The target is the growth inhibitor PemK from Ruminococcus.

Target sequence: MARKNKRLKTEYHRGLGFDPRKYITAPVQHHTTEHKPQRGDIWFADLGSHPDSSVQGGIRPVIILSNDMGNAHADTVNIVPMTRHLKKPELPCHTHLFPDSISDLHQHLDPSMILAEQLTTVSKHALRSYAGHISDADAMNRIETAVIAQLFLERRHPECL

Starting minibinder: MRELLIKLELEYMALLEELAEKNGVPISDGQPQEPYDFEPEDEEELESLYRIIRAVREEVKRQ

Predicted complex (target, then binder):
């Protein structure tokens, strides 16, 4: 019950502004297992085990990038994984996301790299909990640009950008 | 100013990873549910940089 941080006291970060270890926004309790996965959503997903490879595994945050027509009707979605490890940030298929760019944050999220080269399909049953939604157009544009770079799509669709 | 924002954000991520190592608190890719237990000066360094990032981000959004 009284689980205040005894090392830092309750007044830590007073006068310094935002505490990155707390929620950015007030909790929203209407997002449960019945929330429908949508493009731009962040979910914690179980990606399974991938020993002996760099394929991201375990329960981790992912971003849904499949279009919402497919999301409403299929039992799968397409996602890109997130990692808190800073990893080759200059690669065109890598970008990053800060929780400040998430307009509907439900859980704590640290700033994370987004690995567009690991775009994959997962079952909706692998989606464990809704974490938030990216409505920041700049953030979504950077993620989409990373996917475009990975899949060499810029050559074919320059005007879609 | 967007270029500055990106630079600061990457510096923050690098700093957080460095300070987690220094303080013996590994950063896993799972879901962290606990506050980091950093030394006060390390927490202040992170918080100060994050506050700058937020100010710059707000300015970028105004443009």
């Amino acid at each position: 019950m009284a689980r205040k941080n005894k090392r830092l006291k309750t007044e830590y970060h007073r006068g310094l502004g935002f505490d990155p270890r707390k929620y950015i926004t007030a909790p929203v309790q209407h997002h449960t297992t019945e929330h429908k996965p949508q493009r731009g959503d962040i979910w914690f997903a179980d990606l399974g085990s991938h020993p002996d490879s760099s394929v991201q595994g375990g329960i981790r945050p992912v971003i849904i990038l499949s279009n919402d027509m497919g999301n409403a009707h299929a039992d799968t979605v397409n996602i890109v994984p997130m990692t808190r490890h800073l990893k080759k940030p200059e690669l065109p298929c890598h970008t990053h996301l800060f929780p400040d760019s998430i307009s509907d944050l439900h859980q704590h999220l640290d700033p994370s790299m987004i690995l567009a080269e690991q775009l994959t399909t997962v079952s909706k049953h692998a989606l464990r909990s809704y974490a938030g939604h990216i409505s920041d157009a700049d953030a979504m544009n950077r993620i989409e640009t990373a996917v475009i770079a990975q899949l060499f799509l810029e050559r074919r669709h320059p005007e879609c950008l | 100013m967007r270029e500055l924002l990106i630079k600061l954000e990457l510096e923050y991520m690098a700093l957080l990873e460095e300070l987690a190592e220094k303080n013996g608190v590994p950063i896993s890719d799972g879901q962290p549910q606990e506050p980091y237990d950093f030394e006060p000066e390390d927490e202040e360094e992170l918080e100060s940089l994050y506050r700058i990032i937020r100010a710059v981000r707000e300015e970028v959004k105004r443009q």

Every structure and binding outcome here is a computed prediction, and none has been measured.

## Variant 1: R62->A

Does R62->A strengthen the binder's hold on the target?

Result: No, predicted binding stays roughly where it was. Neither side chain makes a lasting target contact from this spot at the end of helix 2. The starting design remains the baseline.

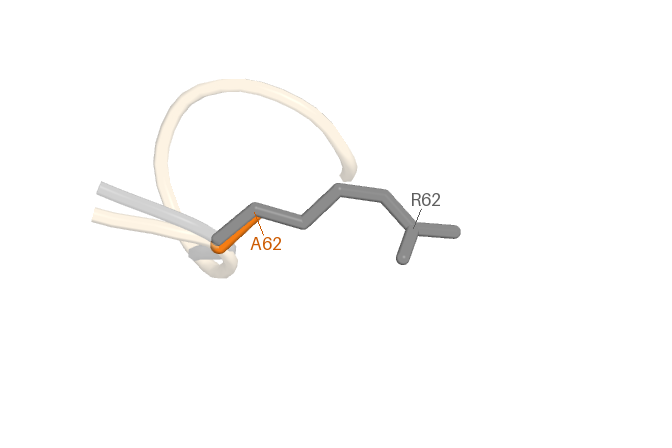
Binder R62->A, with the old binder overlaid on the new pose and no target residue near enough to draw; close-ups show old side chains gray, new ones orange and target residues blue. The close-ups each come from a single predicted structure, whose polar contacts are dashed; the discussion ignores those that don't recur across predictions.

## Variant 2: R54->E

True or false: R54->E strengthens binding.

Result: False; predicted binding gets weaker. In helix 2, the arginine grazes the target's I24 and D100. Glutamate puts a negative charge beside that aspartate, so repulsion is the likely cause.

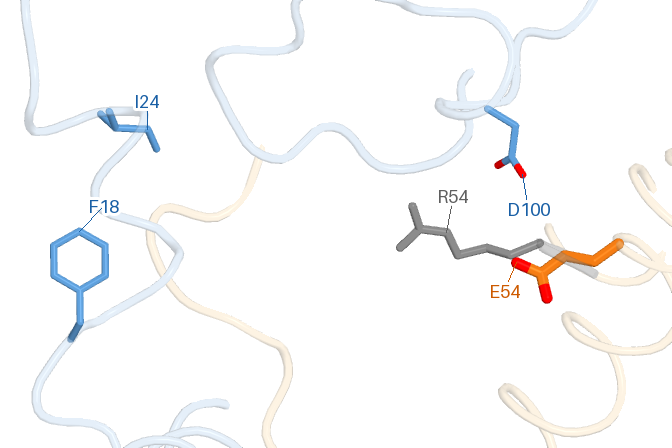
R54->E near target F18, I24 and D100.

## Variant 3: I6->A + Y50->Q

Is binding better after I6->A + Y50->Q, or not?

Result: Not better; it is predicted to be about unchanged. Position 6 in helix 1 only brushes target H96 either way. In helix 2, glutamine gives up the tyrosine's packing against target F18, F98 and D100 and its hydrogen bond to D100. The contacts do not explain why this costs so little.

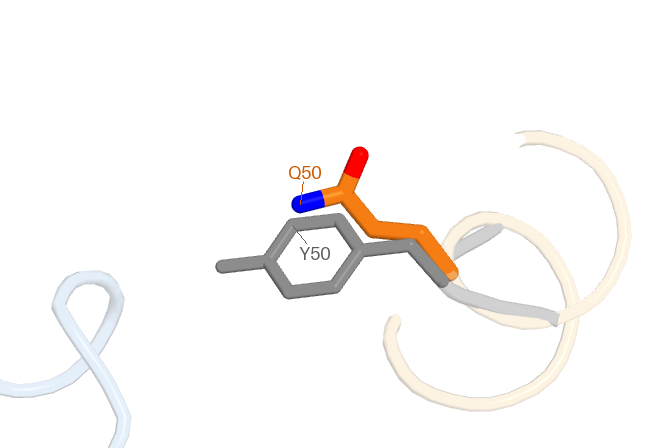
Y50->Q, old binder overlaid on the new pose, with no target residue near enough to draw.

## Variant 4: M13->Y + Y36->W

Is binding gained or reduced with M13->Y + Y36->W?

Result: Greatly reduced, by prediction. M13 in helix 1 nestles among the target's L86, H96, F98, P111, S112 and M113. Tyrosine keeps those neighbours and hydrogen-bonds to the S112 backbone, but may suit the site less than flexible methionine. In the loop, tryptophan rests against target R84 but loses Y36's hydrogen bonds to R84 and D110. Either replacement could be responsible.

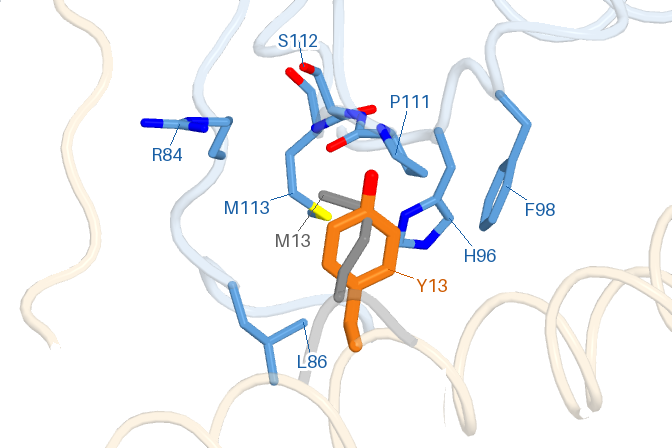
M13->Y among target L86, H96, F98, P111, S112 and M113.

## Variant 5: D29->E + Q31->S

Is D29->E + Q31->S predicted to improve on the baseline?

Result: No, the two are roughly equal. The longer acid at loop position 29 preserves the salt bridge to target R60 and the hydrogen bonds to T83 and the R84 backbone. Serine stays against target F44 and adds a hydrogen bond to Q107, while binder Y36 lets go of target D110. Gains and losses may cancel.

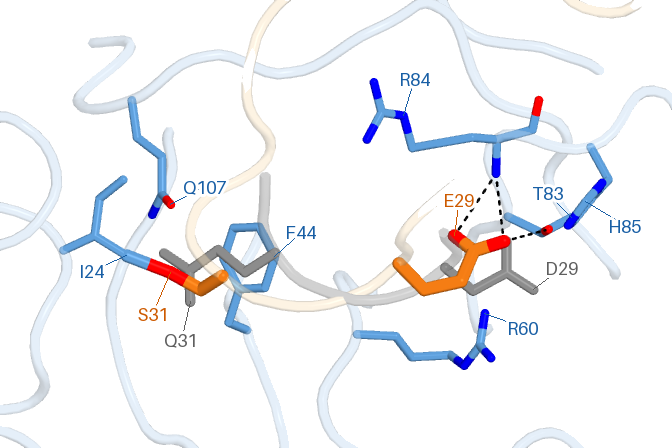
D29->E + Q31->S with target F44, R60, T83, R84 and Q107.

## Variant 6: I6->V + Y12->Q

How does binding fare with I6->V + Y12->Q?

Result: Predicted binding is impaired. In helix 1, valine settles against target H96, but glutamine reaches only F98, where the tyrosine covered both F98 and P111. Losing a ring from this nonpolar patch is a plausible cause, though the pair is not separated.

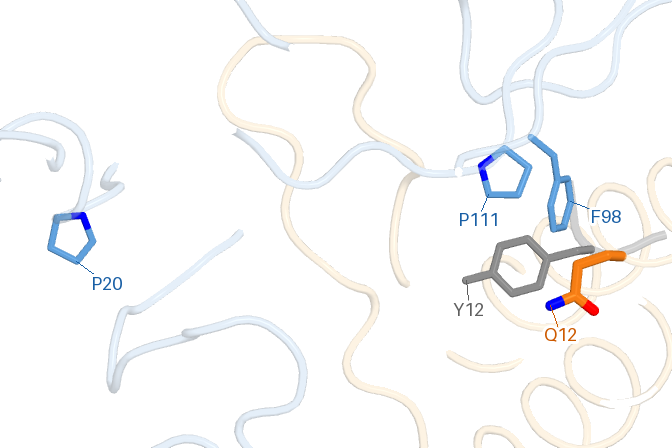
Y12->Q near target P20, F98 and P111.

## Variant 7: P32->G

Does P32->G tighten the binder's grip?

Result: No, modelled binding stays about level. The loop proline has no persistent contact, and glycine only skims target Y23, F44 and Q107. Binder D29 gains a salt bridge to target R84, perhaps offsetting lost hydrogen bonds from binder S28 and Y36.

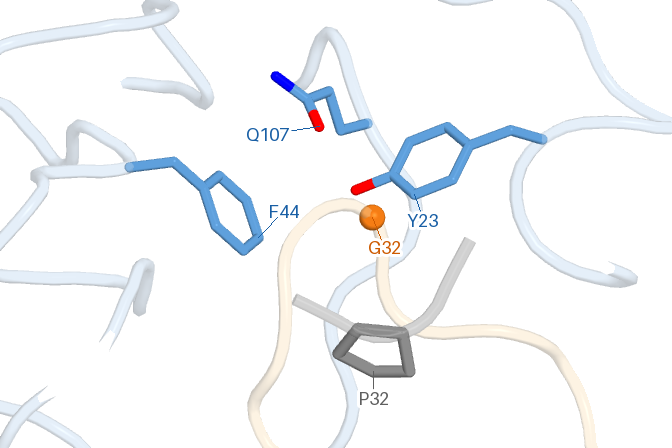
P32->G, old binder overlaid on the new pose, near target Y23, F44 and Q107.

## Variant 8: Q31->D

True or false: Q31->D strengthens binding.

Result: True, predicted binding improves. Aspartate keeps this loop position against target F44 and adds a hydrogen bond to S129. As the binder resettles, its E34 backbone hydrogen-bonds to target R84 and its Y36 leans on that arginine, although S28 and Y36 give up hydrogen bonds. An acid plausibly suits this arginine-rich surface. Q31->D joins the baseline.

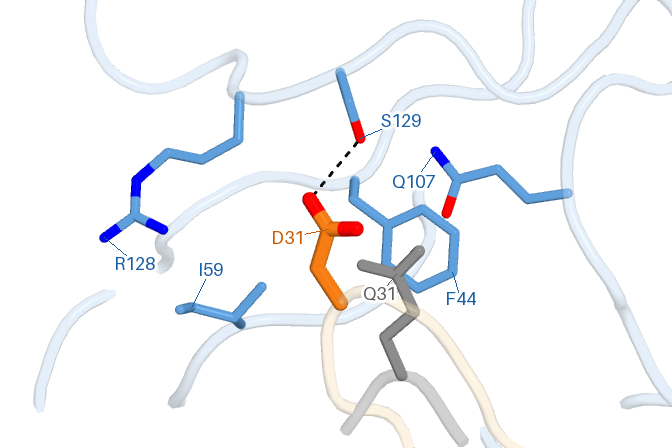
Q31->D with target F44, I59, Q107, R128 and S129.

## Variant 9: E9->K + I27->Y

Is binding better after E9->K + I27->Y, or not?

Result: Not. It is predicted to be worse. Lysine in helix 1 loses the glutamate's hydrogen bond to target H96 and brings positive charge near R142, while binder L10 and M13 slip off H96. The loop tyrosine adds hydrogen bonds to target R84 and H85, so the charge reversal is the likelier culprit.

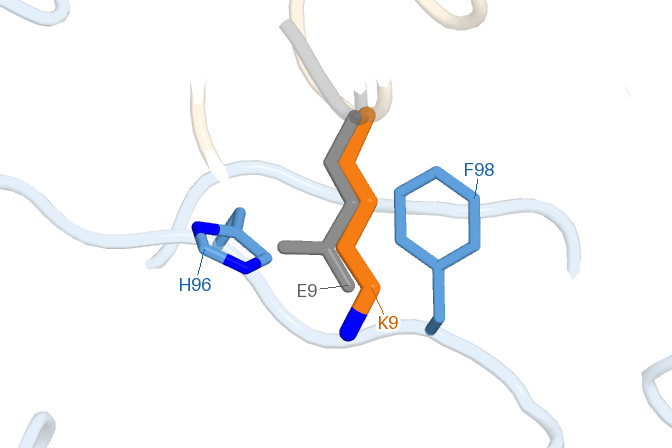
E9->K beside target H96 and F98.

## Variant 10: S28->D + D37->G

Is binding gained or reduced with S28->D + D37->G?

Result: Reduced, in the prediction. Position 28 keeps its backbone hydrogen bond to target R84, and position 37 has no stable contact before or after. Binder E34 loses its bond to R84, but Y36 gains one, so the contacts give no clear explanation. Glycine may loosen the loop.

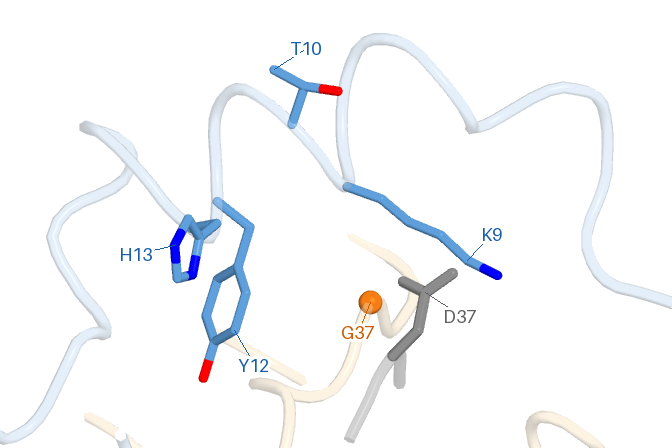
D37->G near target K9, T10, Y12 and H13.

## Variant 11: S28->N

Would you expect S28->N to improve on the baseline?

Result: No, it is predicted to be roughly equal. This loop residue holds target R84 through its backbone, which asparagine can do as well as serine.

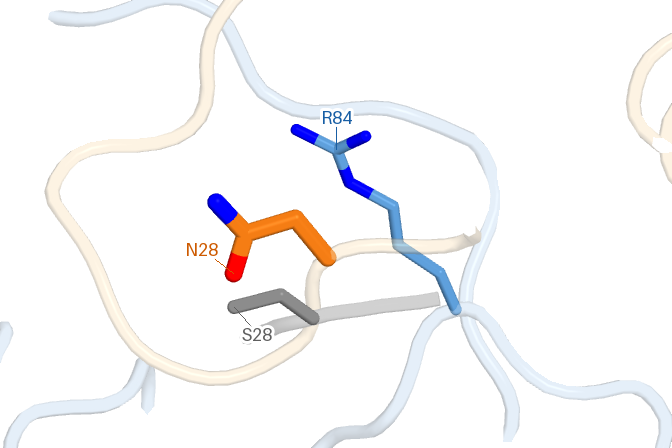
S28->N beside target R84.

## Variant 12: Y12->W + D37->A

What is the binding outcome of Y12->W + D37->A?

Result: Predicted binding is essentially unchanged. Tryptophan maintains helix 1's contact with target F98 and P111 and extends to F18, while the loop alanine merely grazes T10. A larger ring seems tolerated at position 12, without evident benefit.

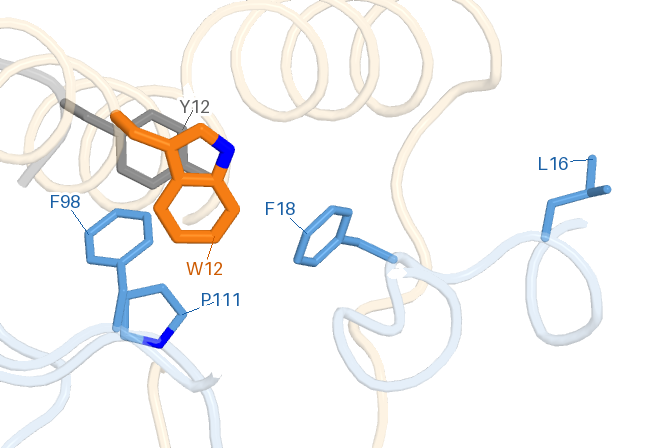
Y12->W with target L16, F18, F98 and P111.

## Variant 13: L16->T + E58->A

Does L16->T + E58->A strengthen the binder's hold?

Result: Yes, it is predicted to strengthen binding. L16 in helix 1 only brushes target D110, and threonine makes no lasting contact; nor does either residue at position 58 in helix 2. The benefit may be indirect: the binder moves, its I27 backbone hydrogen-bonds to target H85, and its R54 settles against D100. Both replacements enter the baseline, with the credit unresolved.

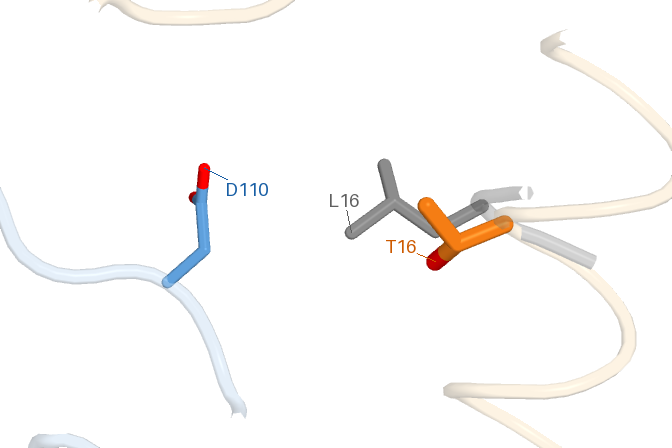
L16->T near target D110.

## Variant 14: Y12->L + D29->S

True or false: Y12->L + D29->S strengthens binding.

Result: False; modelled binding gets weaker. Leucine in helix 1 touches target F98 but misses P111, as glutamine did. In the loop, serine forfeits the aspartate's salt bridge to target R60 and hydrogen bond to T83. Either loss could matter.

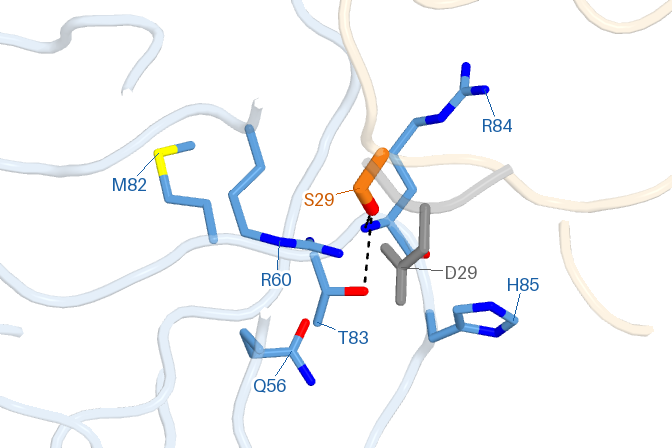
D29->S near target R60, T83 and R84.

## Variant 15: L10->Y + M13->Y

Is binding better after L10->Y + M13->Y, or not?

Result: Not. It is predicted to be far worse. In helix 1, Y10 keeps the leucine's contacts with target P89 and H96 and adds M113, while Y13 adds L86 and a hydrogen bond to the S112 backbone. Added contacts do not explain the drop. Both variants carrying M13->Y fall steeply, suggesting a poorly fitting ring, though it is never tested alone.

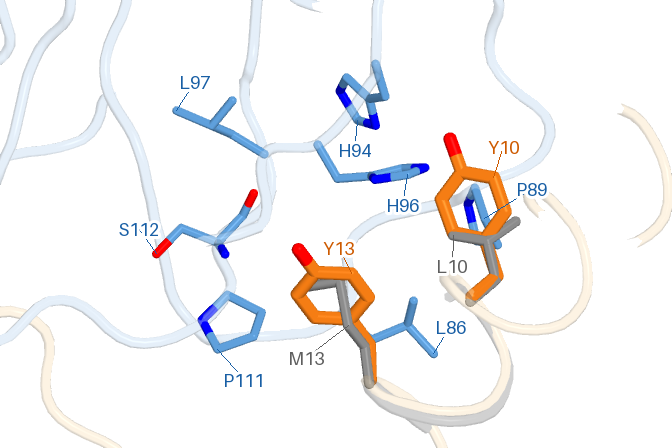
L10->Y + M13->Y, old binder overlaid on the new pose, with target L86, P89, H96, P111 and S112.

## Variant 16: E17->D + D29->E

Is binding gained or reduced with E17->D + D29->E?

Result: Gained, by prediction. The shorter acid in helix 1 keeps its hydrogen bond to the target's L86 backbone and adds one to H85. E29 trades the R60 salt bridge and T83 bond for hydrogen bonds to target S49, the H50 backbone and, through its own backbone, R60. Binder D31 moves against target R60 and R84, while binder I27 releases R84 and H85.

D29->E brought no predicted gain in variant 5, so its value may depend on its neighbours, or E17->D may supply the benefit. Both join the baseline.

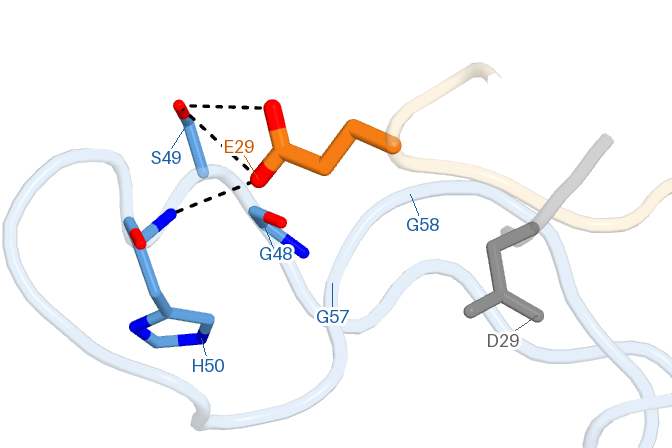
D29->E, old binder overlaid on the new pose, with target G48, S49, H50, G57 and G58.

## Variant 17: G30->H + R54->G

Is G30->H + R54->G predicted to improve on the baseline?

Result: No, it is a step backward. The loop glycine lies lightly along target G57 to R60. Histidine contacts G57 and hydrogen-bonds to the H50 backbone, apparently displacing binder E29 from S49 and H50. In helix 2, glycine gives up the arginine's packing against target D100 and may also destabilise the helix.

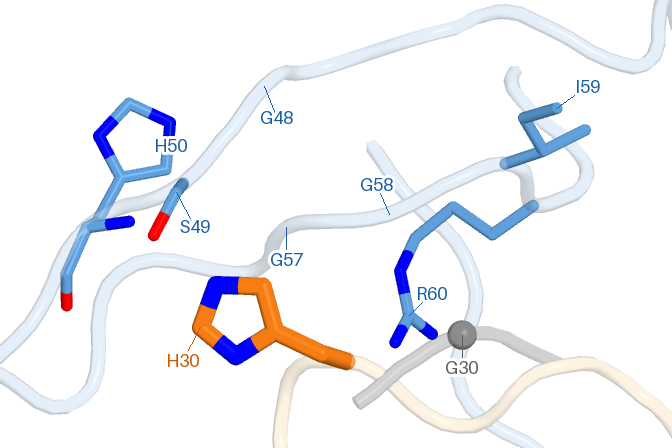
G30->H near target S49, H50 and G57 to R60.

## Variant 18: E9->K + R54->N

How does binding fare with E9->K + R54->N?

Result: Predicted binding is severely impaired. Lysine in helix 1 forms a salt bridge with target D100 but again loses the H96 hydrogen bond, and asparagine in helix 2 leaves D100 altogether. Binder M13 also parts from target H96, and E29 from S49. The new bridge seems a poor substitute, though the blame cannot be divided.

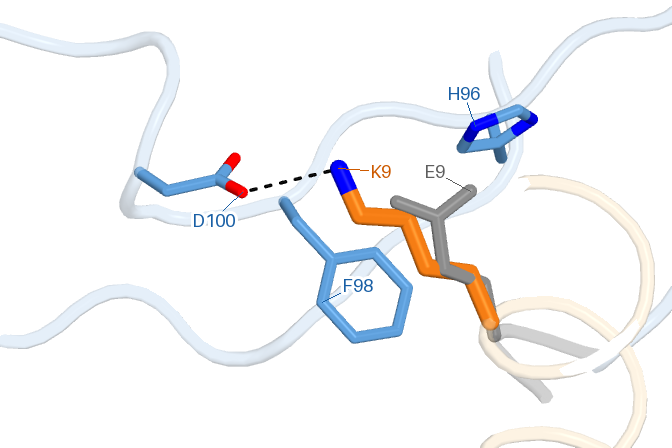
E9->K with target H96, F98 and D100.

## Variant 19: P35->F

Does P35->F strengthen the binder's hold?

Result: No, predicted binding gets much weaker. The loop proline rests against target H108, whereas phenylalanine lies against R84, and binder E29 loses its bonds to target S49 and H50. Proline's rigid ring probably helps shape the loop so that distant contacts line up.

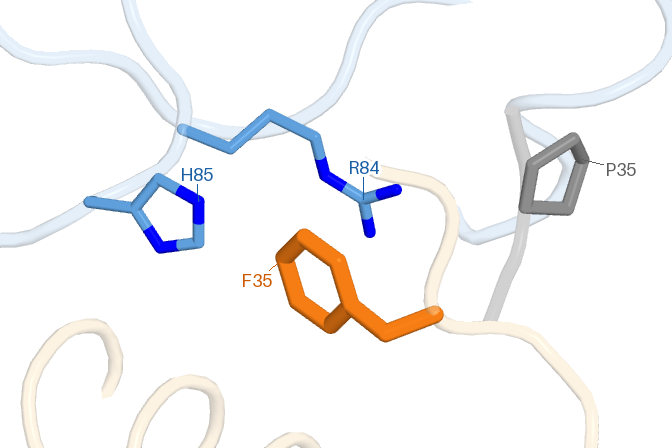
P35->F near target R84 and H85.

## What the predictions favor

The best design carries L16->T + E17->D + D29->E + Q31->D + E58->A. It is predicted to bind far better than the start, with a confidently modelled interface.

Final sequence: MRELLIKLELEYMALTDELAEKNGVPISEGDPQEPYDFEPEDEEELESLYRIIRAVRAEVKRQ

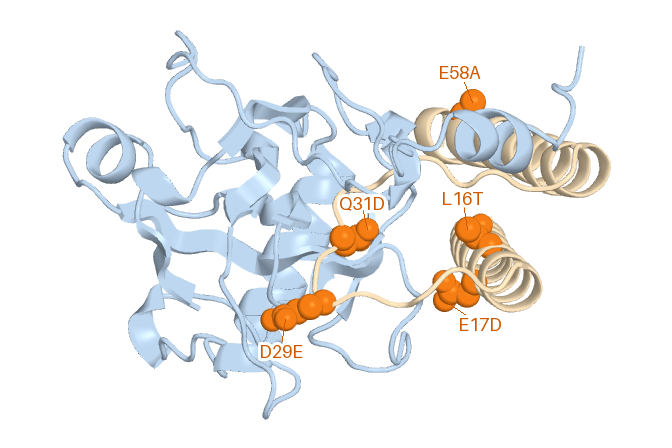
The final complex, target pale blue and binder pale orange, with side chains that differ from the start as orange spheres.

On helix 1, the predictions favor flexible, nonpolar M13 and neighbouring L10 against the target's surface around H96, an aromatic ring at 12 spanning F98 and P111, and glutamate at 9 to bond with H96. A short acid at 17 reaches target H85 and the L86 backbone. Much of this evidence comes from paired replacements.

In the loop, they favor acids at 29 and 31, with E29 bonding to target S49 and H50, and D31 forming a salt bridge with R84. Binder E34 and Y36 also hydrogen-bond to R84, Q33 bonds to target D110 and S112, and D37 pairs with target R7. Glycine at 30 and proline at 35 appear to support this arrangement.

On helix 2, they favor arginine at 54, which joins R57 against target D100. Binder Y50 and I53 cover target F98, although Y50 seems replaceable.

The predictions argue against tyrosine at 13, lysine at 9, phenylalanine at 35, an acid at 54 and losing the ring at 12. Added contacts alone do not promise better predicted binding.